# Fitting a nanobody to a Streptomyces DUF6907 protein

The target was a DUF6907 domain-containing protein from Streptomyces, possibly a single domain of it. The site combined strands bearing aromatic and aliphatic side chains with loops and a short helix carrying several acidic residues.

Target sequence: MTARTVSIETSDHGTVEVPEPAWCTGAAHPDGVERDAIAHTGPTINVMADTERGPRRLLELLLWADAFPTPANRHGDAVYVAVQLLDGDYFGYDVTGLDGLAADLLEAAGRVRYMARRLAVENRGGDR

Starting nanobody: QVQLVESGGGSVQAGGSLRLSCAASGSSYMPVLMGWYRQAPGKQRELVAAIKFMGGTRYADFVKGRFTISRDNAKNTVYLQMNSLKPEDTAVYYCKANAFRISGQPELYEYWGQGTQVTVSS

The two are predicted to dock like this:
């Protein structure tokens, strides 16, 4: 995939040329921002659960990258996934972190399945 | 909306220390960049220190290792530890956040705190 370059007028470093990955929506690099605030964000992926009161968001995920990363980035990678849990704060995940999150979600699915079986048993006992 | 509340300013003697705090509250947001700016009378506002969402930091040249910016994720609070203070550090210190709101109208928003006075006596 070929990334394009966009010119962004910063508030502190003049106009800069920023490579824009094909997945970037452009929403995090308006003109007039500090260079260090320029970022690339992908479209959101929403994991929803149906409820009797309508759909509710369990997770929101998107690709994220600082356009001008600092050398002290703890993860070392330029691109990561930002995840919002249950309308809470956002967390940054690398590949290993996402694999861990996926494992946690699989375990949670198992627990929900167990409760569905338990409920079926309880309702048969009362089905008279 | 995000609200930024600064605290920790005050008066100290030269060589002293202060710790500024900036607590962020409000609707869900991704704090792309948070930082401290200062403005002394008759001078332009200038960056002091900033911290990125994933922890990378940046400091103005005049800091020269005297100040440290940090974040306590459990309290959603950014700190500026100011050591070896000089009279030229006297200014109003402002917390700033560049926050990305993903839901609704995705856009990068800028928020400022009210400012906290730091005064360093000779």
């Amino acid at each position: 995939m070929t990334a394009r370059t966009v010119s962004i007028e910063t508030s502190d470093h003049g106009t800069v040329e920023v490579p824009e990955p094909a997945w970037c929506t452009g929403a995090a690099h308006p003109d007039g921002v500090e260079r260090d605030a320029i970022a690339h964000t992908g479209p959101t992926i929403n994991v929803m659960a149906d409820t009797e009161r309508g759909p509710r968001r369990l997770l929101e995920l998107l690709l994220w990258a600082d356009a001008f990363p600092t050398p002290a980035n703890r993860h070392g990678d330029a691109v990561y996934v930002a995840v919002q849990l249950l309308d809470g704060d956002y967390f940054g995940y690398d590949v290993t972190g996402l694999d861990g999150l996926a494992a946690d979600l699989l375990e949670a699915a198992g627990r929900v399945r167990y409760m569905a079986r338990r409920l079926a048993v309880e309702n048969r006992g009362g089905d008279r | 909306q995000v609200q930024l509340v600064e605290s920790g300013g005050g008066s100290v003697q030269a060589g002293g220390s202060l710790r500024l705090s900036c607590a962020a509250s409000g609707s869900s947001y991704m704090p792309v960049l948070m930082g401290w700016y200062r403005q002394a009378p008759g001078k332009q506002r200038e960056l002091v220190a900033a911290i990125k969402f994933m922890g990378g930091t940046r400091y103005a040249d005049f800091v020269k290792g005297r100040f440290t910016i940090s974040r306590d994720n459990a309290k959603n609070t950014v700190y500026l530890q100011m050591n070896s203070l000089k009279p030229e550090d006297t200014a109003v210190y402002y917390c700033k956040a560049n926050a990305f709101r993903i839901s609704g109208q995705p856009e990068l928003y800028e928020y400022w705190g009210q400012g906290t006075q730091v005064t360093v006596s000779s």

All structures and outcomes here were computed, and none was checked by experiment. A script chose the changes, making each variant from the best design so far, called the template. Numbering runs sequentially along each chain instead of following an antibody scheme, and residues belong to the nanobody unless marked as the target's.

## CDR2 and the target's short helix

R58Y replaced a CDR2 arginine that formed a salt bridge with target D36 while lying near the like charge of target R35. The variant came out behind in the prediction. It had no reliable pose to inspect, but losing the charge pair was a plausible cost.

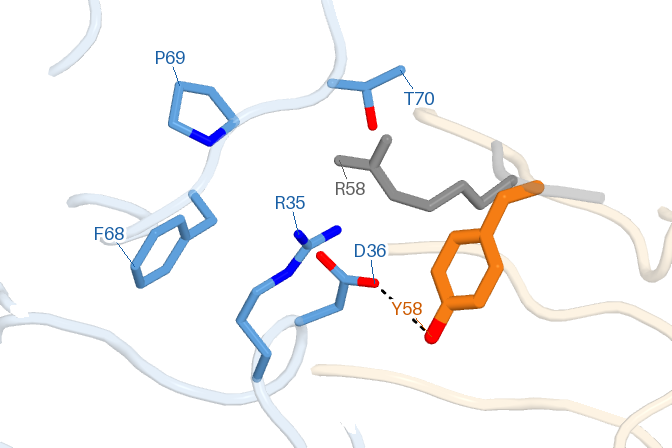
R58Y near target R35 and D36, with the old side chain gray, the new one orange and target residues blue. Only one of the repeated predictions is pictured each time, with dashes for its possible hydrogen bonds; a bond that most other predictions lack is treated as absent in the text.

## CDR1 and CDR3 across the strands and loops

P31R and L108M came together. P31 in CDR1 had no consistent partner, and L108 in CDR3 rested on target P30. The pair came out ahead and became the template. R31 formed a salt bridge with target D89, while M108 spread across target A28, P30 and V33. Hydrogen bonds also appeared from N76 to target D89 and from the T57 backbone to target T70. Either the complementary charge or the flexible methionine could have helped.

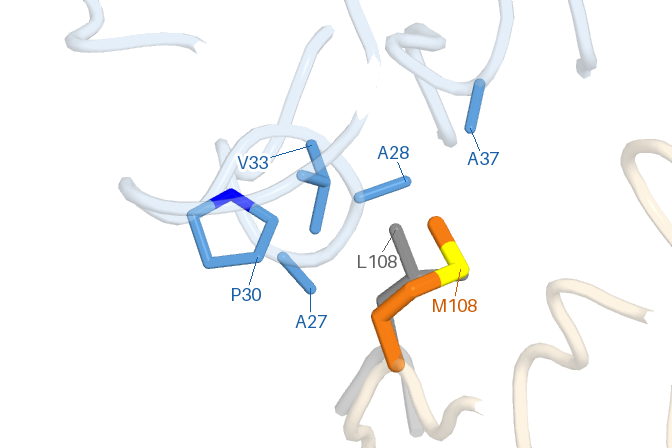
L108M beside target A28, P30 and V33.

R31G removed that bridge to target D89, and F100K replaced a CDR3 ring lying against target A27, A28, T41 and W64. The prediction put this variant far behind. G31 had no lasting contact, K100 kept only target T41, and K52 lost its salt bridge to target D36. Giving up both charge pairing and aromatic packing probably hurt, in unknown shares.

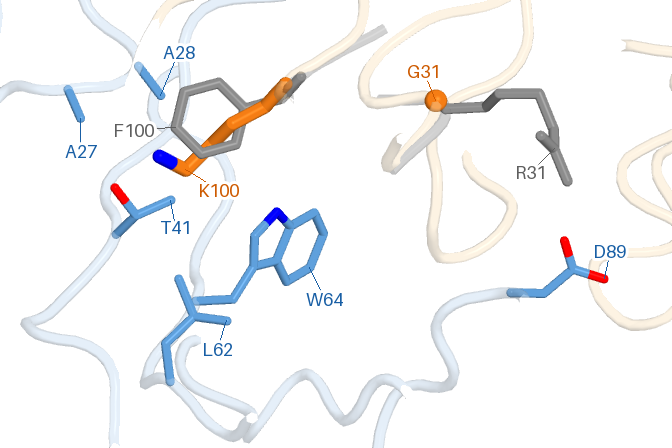
F100K and R31G with target A27, A28, T41, W64 and D89.

M30R and I102S changed a CDR1 methionine touching target W64, A82 and Y90 and a CDR3 isoleucine touching target L62 and Y90. This variant fell far behind, with no trustworthy pose. A charge and a small hydroxyl group may have been poor partners for so hydrophobic a surface.

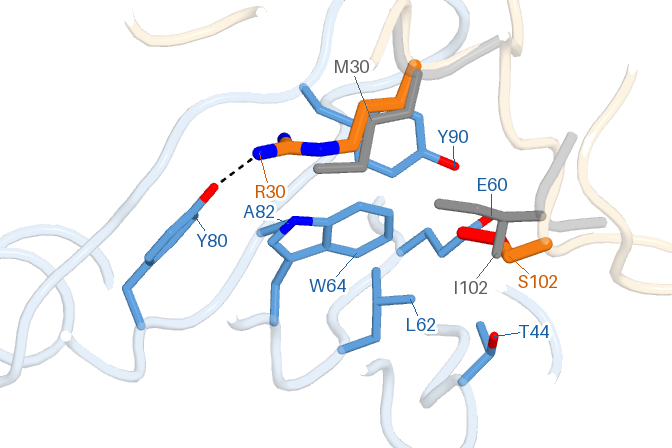
M30R and I102S near target L62, W64, A82 and Y90.

M30I and I102A replaced the same two residues on that surface. The variant came out ahead in the prediction, and both changes entered the template. I30 met target L62, W64 and Y90, A102 kept only target L62, and framework residue N73 reached target F91. Branched isoleucine may have fitted well enough to make bulk at 102 unnecessary, although neither change was tested alone.

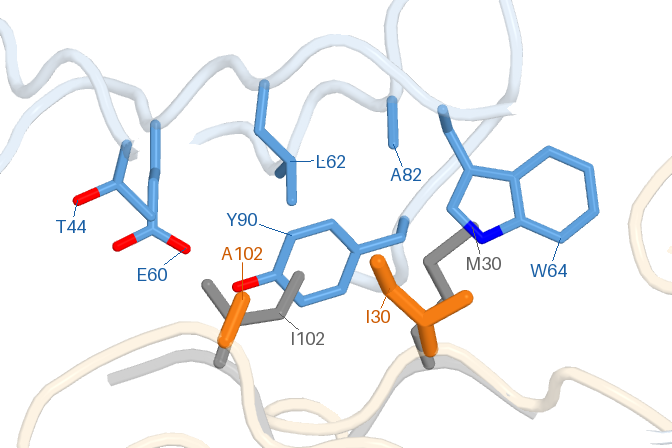
M30I and I102A against target L62, W64 and Y90.

F100S exchanged the ring covering target A27, A28 and T41, while P106M replaced a CDR3 proline that grazed target A27. Together they landed far behind. S100 made no stable contact, and although M106 reached target A27 and T41, I30 lost target L62. Methionine at another position apparently could not stand in for the ring.

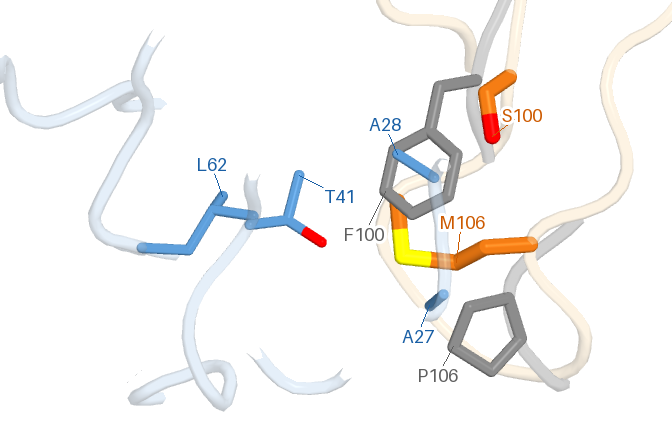
F100S and P106M near target A27, A28 and T41.

I30S, on its own, replaced the isoleucine seated against target L62, W64 and Y90. It came out far behind. Serine hydrogen-bonded to target Q84 and the backbone of target G88 and touched target D89 and Y90, but left target L62 and W64. The new polar bonds seemingly did not repay the loss of buried hydrophobic surface.

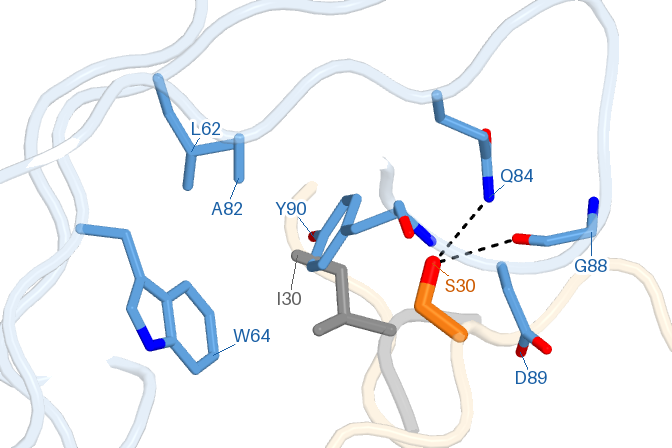
I30S among target L62, W64, Q84, G88 and Y90.

I30F put a ring at the same spot, alongside M108L at the methionine touching target A28 and P30. This combination trailed the template. F30 gained target Y80 and A82 but lost target L62, and L108 lay against target P30, V33 and A37. F53 also lost target W64, suggesting that the larger side chain at 30 disturbed its neighbors, though M108L may have contributed.

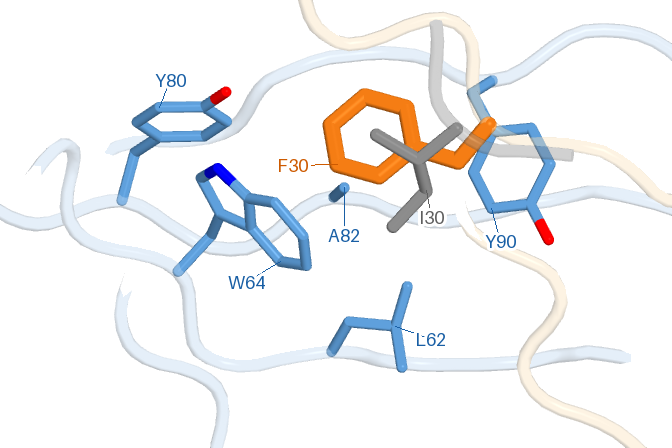
I30F with target L62, W64, Y80, A82 and Y90.

## Around target E34 and the edge of CDR1

S27K and L33Y altered two CDR1 residues: S27 brushed target D87 and G88, and L33 sat against target E34, D36 and A37. The prediction came out about level, so the template stayed. K27 touched target D87 without forming a salt bridge, and Y33 retained target D36 and A37. Tyrosine appeared able to do much the same job as leucine.

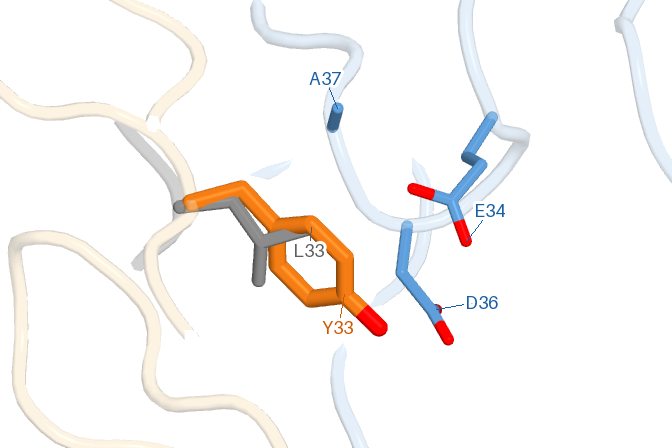
L33Y beside target E34, D36 and A37.

N98Y replaced a CDR3 asparagine that hydrogen-bonded to target E34 and touched target A37. This single change came out ahead and was carried forward. Y98 lay along target V33, E34 and A37 and hydrogen-bonded to the backbone of target E34, while framework Y37 also settled against that glutamate. Tyrosine probably helped by covering more surface while still supplying a hydrogen bond.

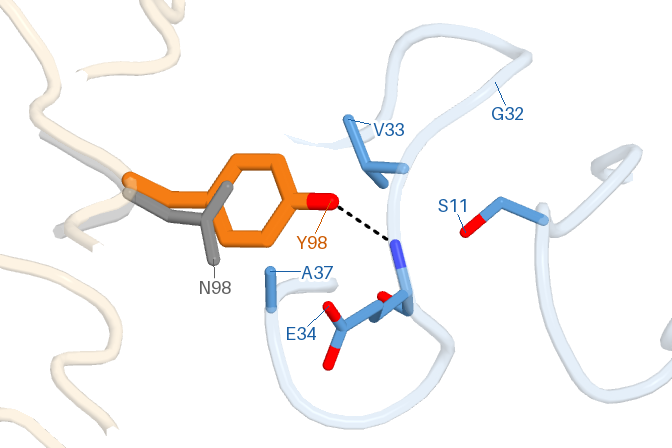
N98Y near target V33, E34 and A37.

S28G removed a CDR1 serine that hydrogen-bonded to the backbone of target D87. The variant roughly tied with the template and was not kept. G28 only skimmed target Q84 and Y90. The lost bond was presumably worth little, as often happens where water can take over.

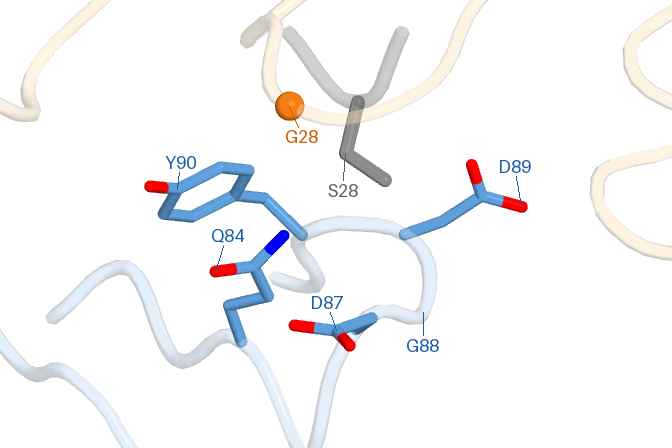
S28G with target Q84, D87 and Y90.

V32L enlarged a CDR1 valine touching target A37 and W64, and M108R replaced the methionine on target A28 and P30. The pair finished far behind in the prediction. L32 kept only target W64, and R108 found no steady partner. Leucine may have fitted poorly between helix and strand, or arginine may have been unsuited to the nonpolar loop residues, or both.

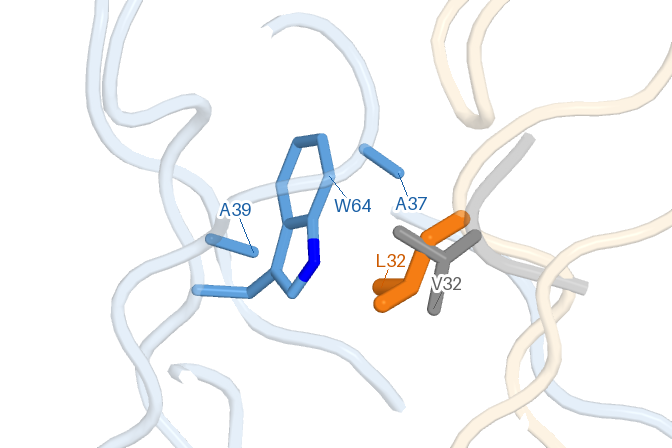
V32L near target A37, A39 and W64.

L33G stripped away the side chain resting on target D36 and A37. It came out behind. Glycine held no regular contact, which suggested that this position needed some bulk against the helix, as leucine and tyrosine both provided.

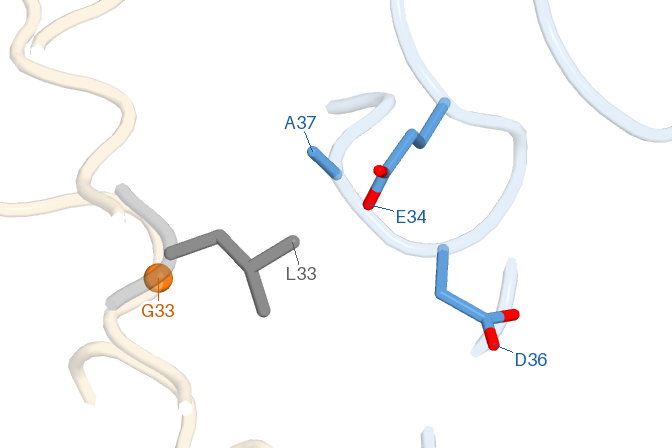
L33G beside target E34, D36 and A37.

## The aromatic patch around target W64 and Y90

M54F and R58K both fell in CDR2, where M54 touched target Y80 and G92 and R58 both leaned on and paired with target D36. The prediction placed them far behind. F54 added target W64, and K58 kept the salt bridge without the packing. Meanwhile K52 lost its bridge to target D36 and F53 lost target G92, so the cost may have come through these neighbors.

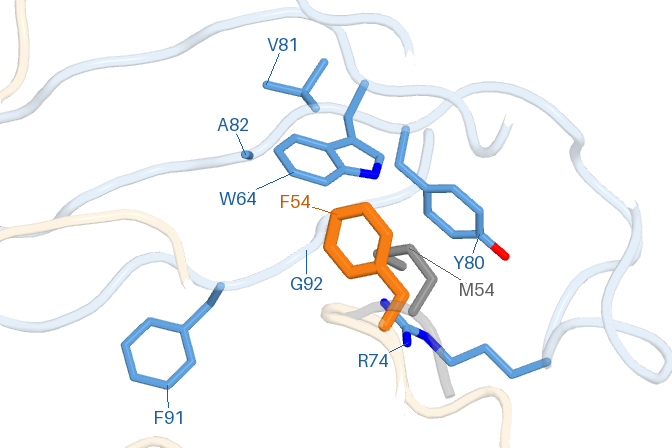
M54F among target W64, Y80 and G92.

F53M replaced the CDR2 ring that contacted target W64, A82, Y90, F91 and G92. With this change alone, the variant dropped far behind. Methionine held on to just target W64. Hydrophobicity by itself seemed insufficient, and the broad, flat ring was probably what spanned the patch.

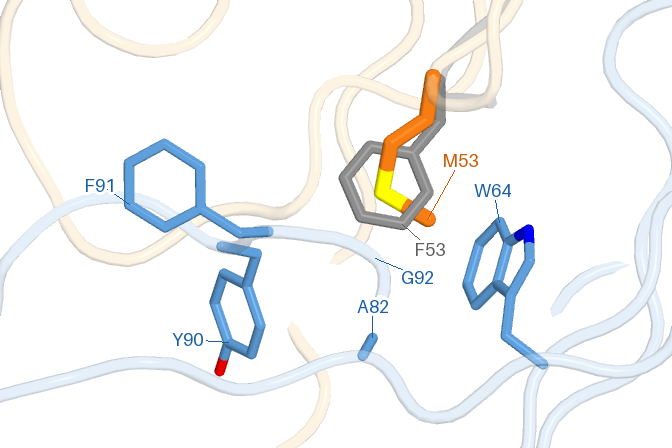
F53M against target W64, A82, Y90, F91 and G92.

I30K and M108L changed the isoleucine on target L62, W64 and Y90 and the methionine on target A28 and P30. This variant came out far behind. Both new residues kept those partners, and K30 even added a salt bridge to target E60 and a hydrogen bond to target Y90, though A102 lost target L62 and N76 lost its bond to target D89. The contacts did not readily explain so large a drop. One possibility was the cost of partly burying a charge among hydrophobic side chains.

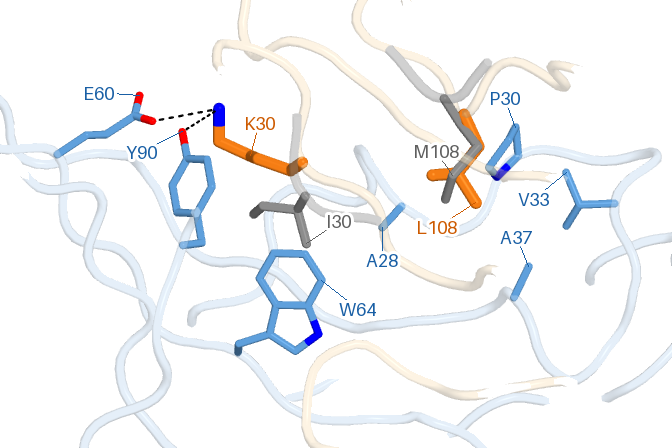
I30K and M108L with target A28, P30, E60, W64 and Y90.

## Along target E34 to A37

T57H changed a CDR2 residue whose backbone bonded to target T70, and Y98V replaced the tyrosine along target V33, E34 and A37. The result fell behind the template. H57 preserved the backbone bond, whereas V98 touched only target A37 and made no hydrogen bond. The smaller residue at 98 was the likelier cause, though it was not tested separately.

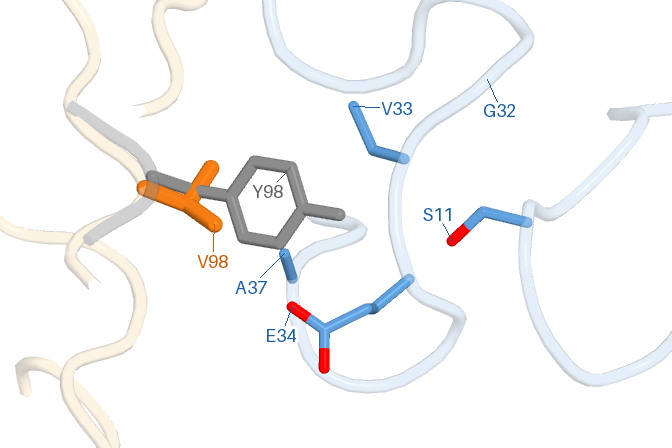
Y98V near target V33, E34 and A37.

Y29F altered a CDR1 tyrosine in glancing contact with target Y90, and L33Q replaced the leucine on target D36 and A37. In the prediction, the pair came out behind. F29 remained marginal, while Q33 hydrogen-bonded to target E34 and kept target A37. Both the packing from position 33 and the salt bridge from K52 to target D36 disappeared, which may have outweighed the new bond.

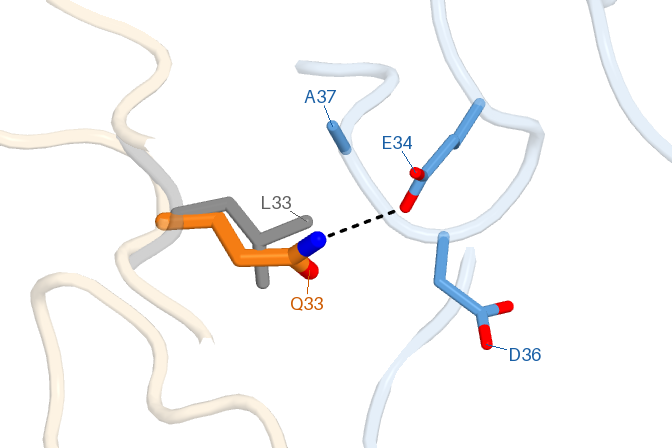
L33Q beside target E34, D36 and A37.

## The whole interface

The best design carried P31R, L108M, M30I, I102A and N98Y. It came out far ahead of the starting nanobody, with a confidently predicted interface.

Final sequence: QVQLVESGGGSVQAGGSLRLSCAASGSSYIRVLMGWYRQAPGKQRELVAAIKFMGGTRYADFVKGRFTISRDNAKNTVYLQMNSLKPEDTAVYYCKAYAFRASGQPEMYEYWGQGTQVTVSS

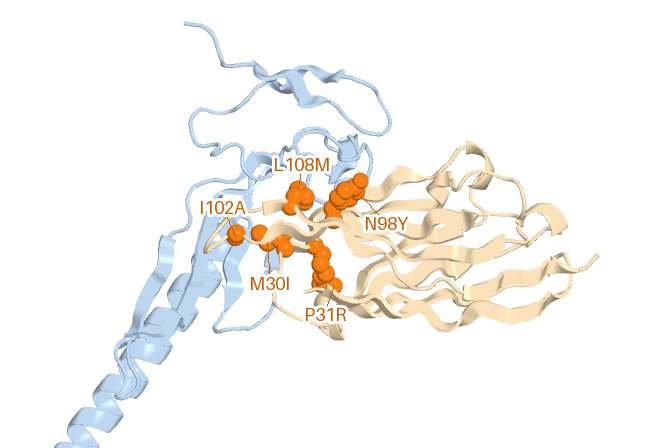
The final complex, with the target pale blue, the nanobody pale orange and side chains that differ from the start as orange spheres.

## What this target wants from a binder

On the patch around target W64 and Y90, the predictions favored an aromatic ring at nanobody position 53 and a medium-sized hydrophobic residue, such as isoleucine, at 30. Single changes supported both, as they did tyrosine at 98 along target V33, E34 and A37, and a bulky side chain at 33 against the helix.

The target's acidic residues were met by positive partners: K52 and R58 at target D36, and K96 at target E34. Arginine at 31 arrived in a favorable pair, but its bridge to target D89 was not among the final contacts. Paired changes also pointed, less firmly, to phenylalanine at 100 over target A27, A28 and T41, methionine at 108 by target P30, and keeping V32 and M54. Positions 27 and 28 looked tolerant, and alanine sufficed at 102 alongside I30.

The predictions disfavored variants with polar or charged residues at 30, no ring at 53, 98 or 100, or weakened contacts with target D36. Extra hydrogen bonds and salt bridges did not rescue designs that put polar groups where the target offered hydrophobic surface.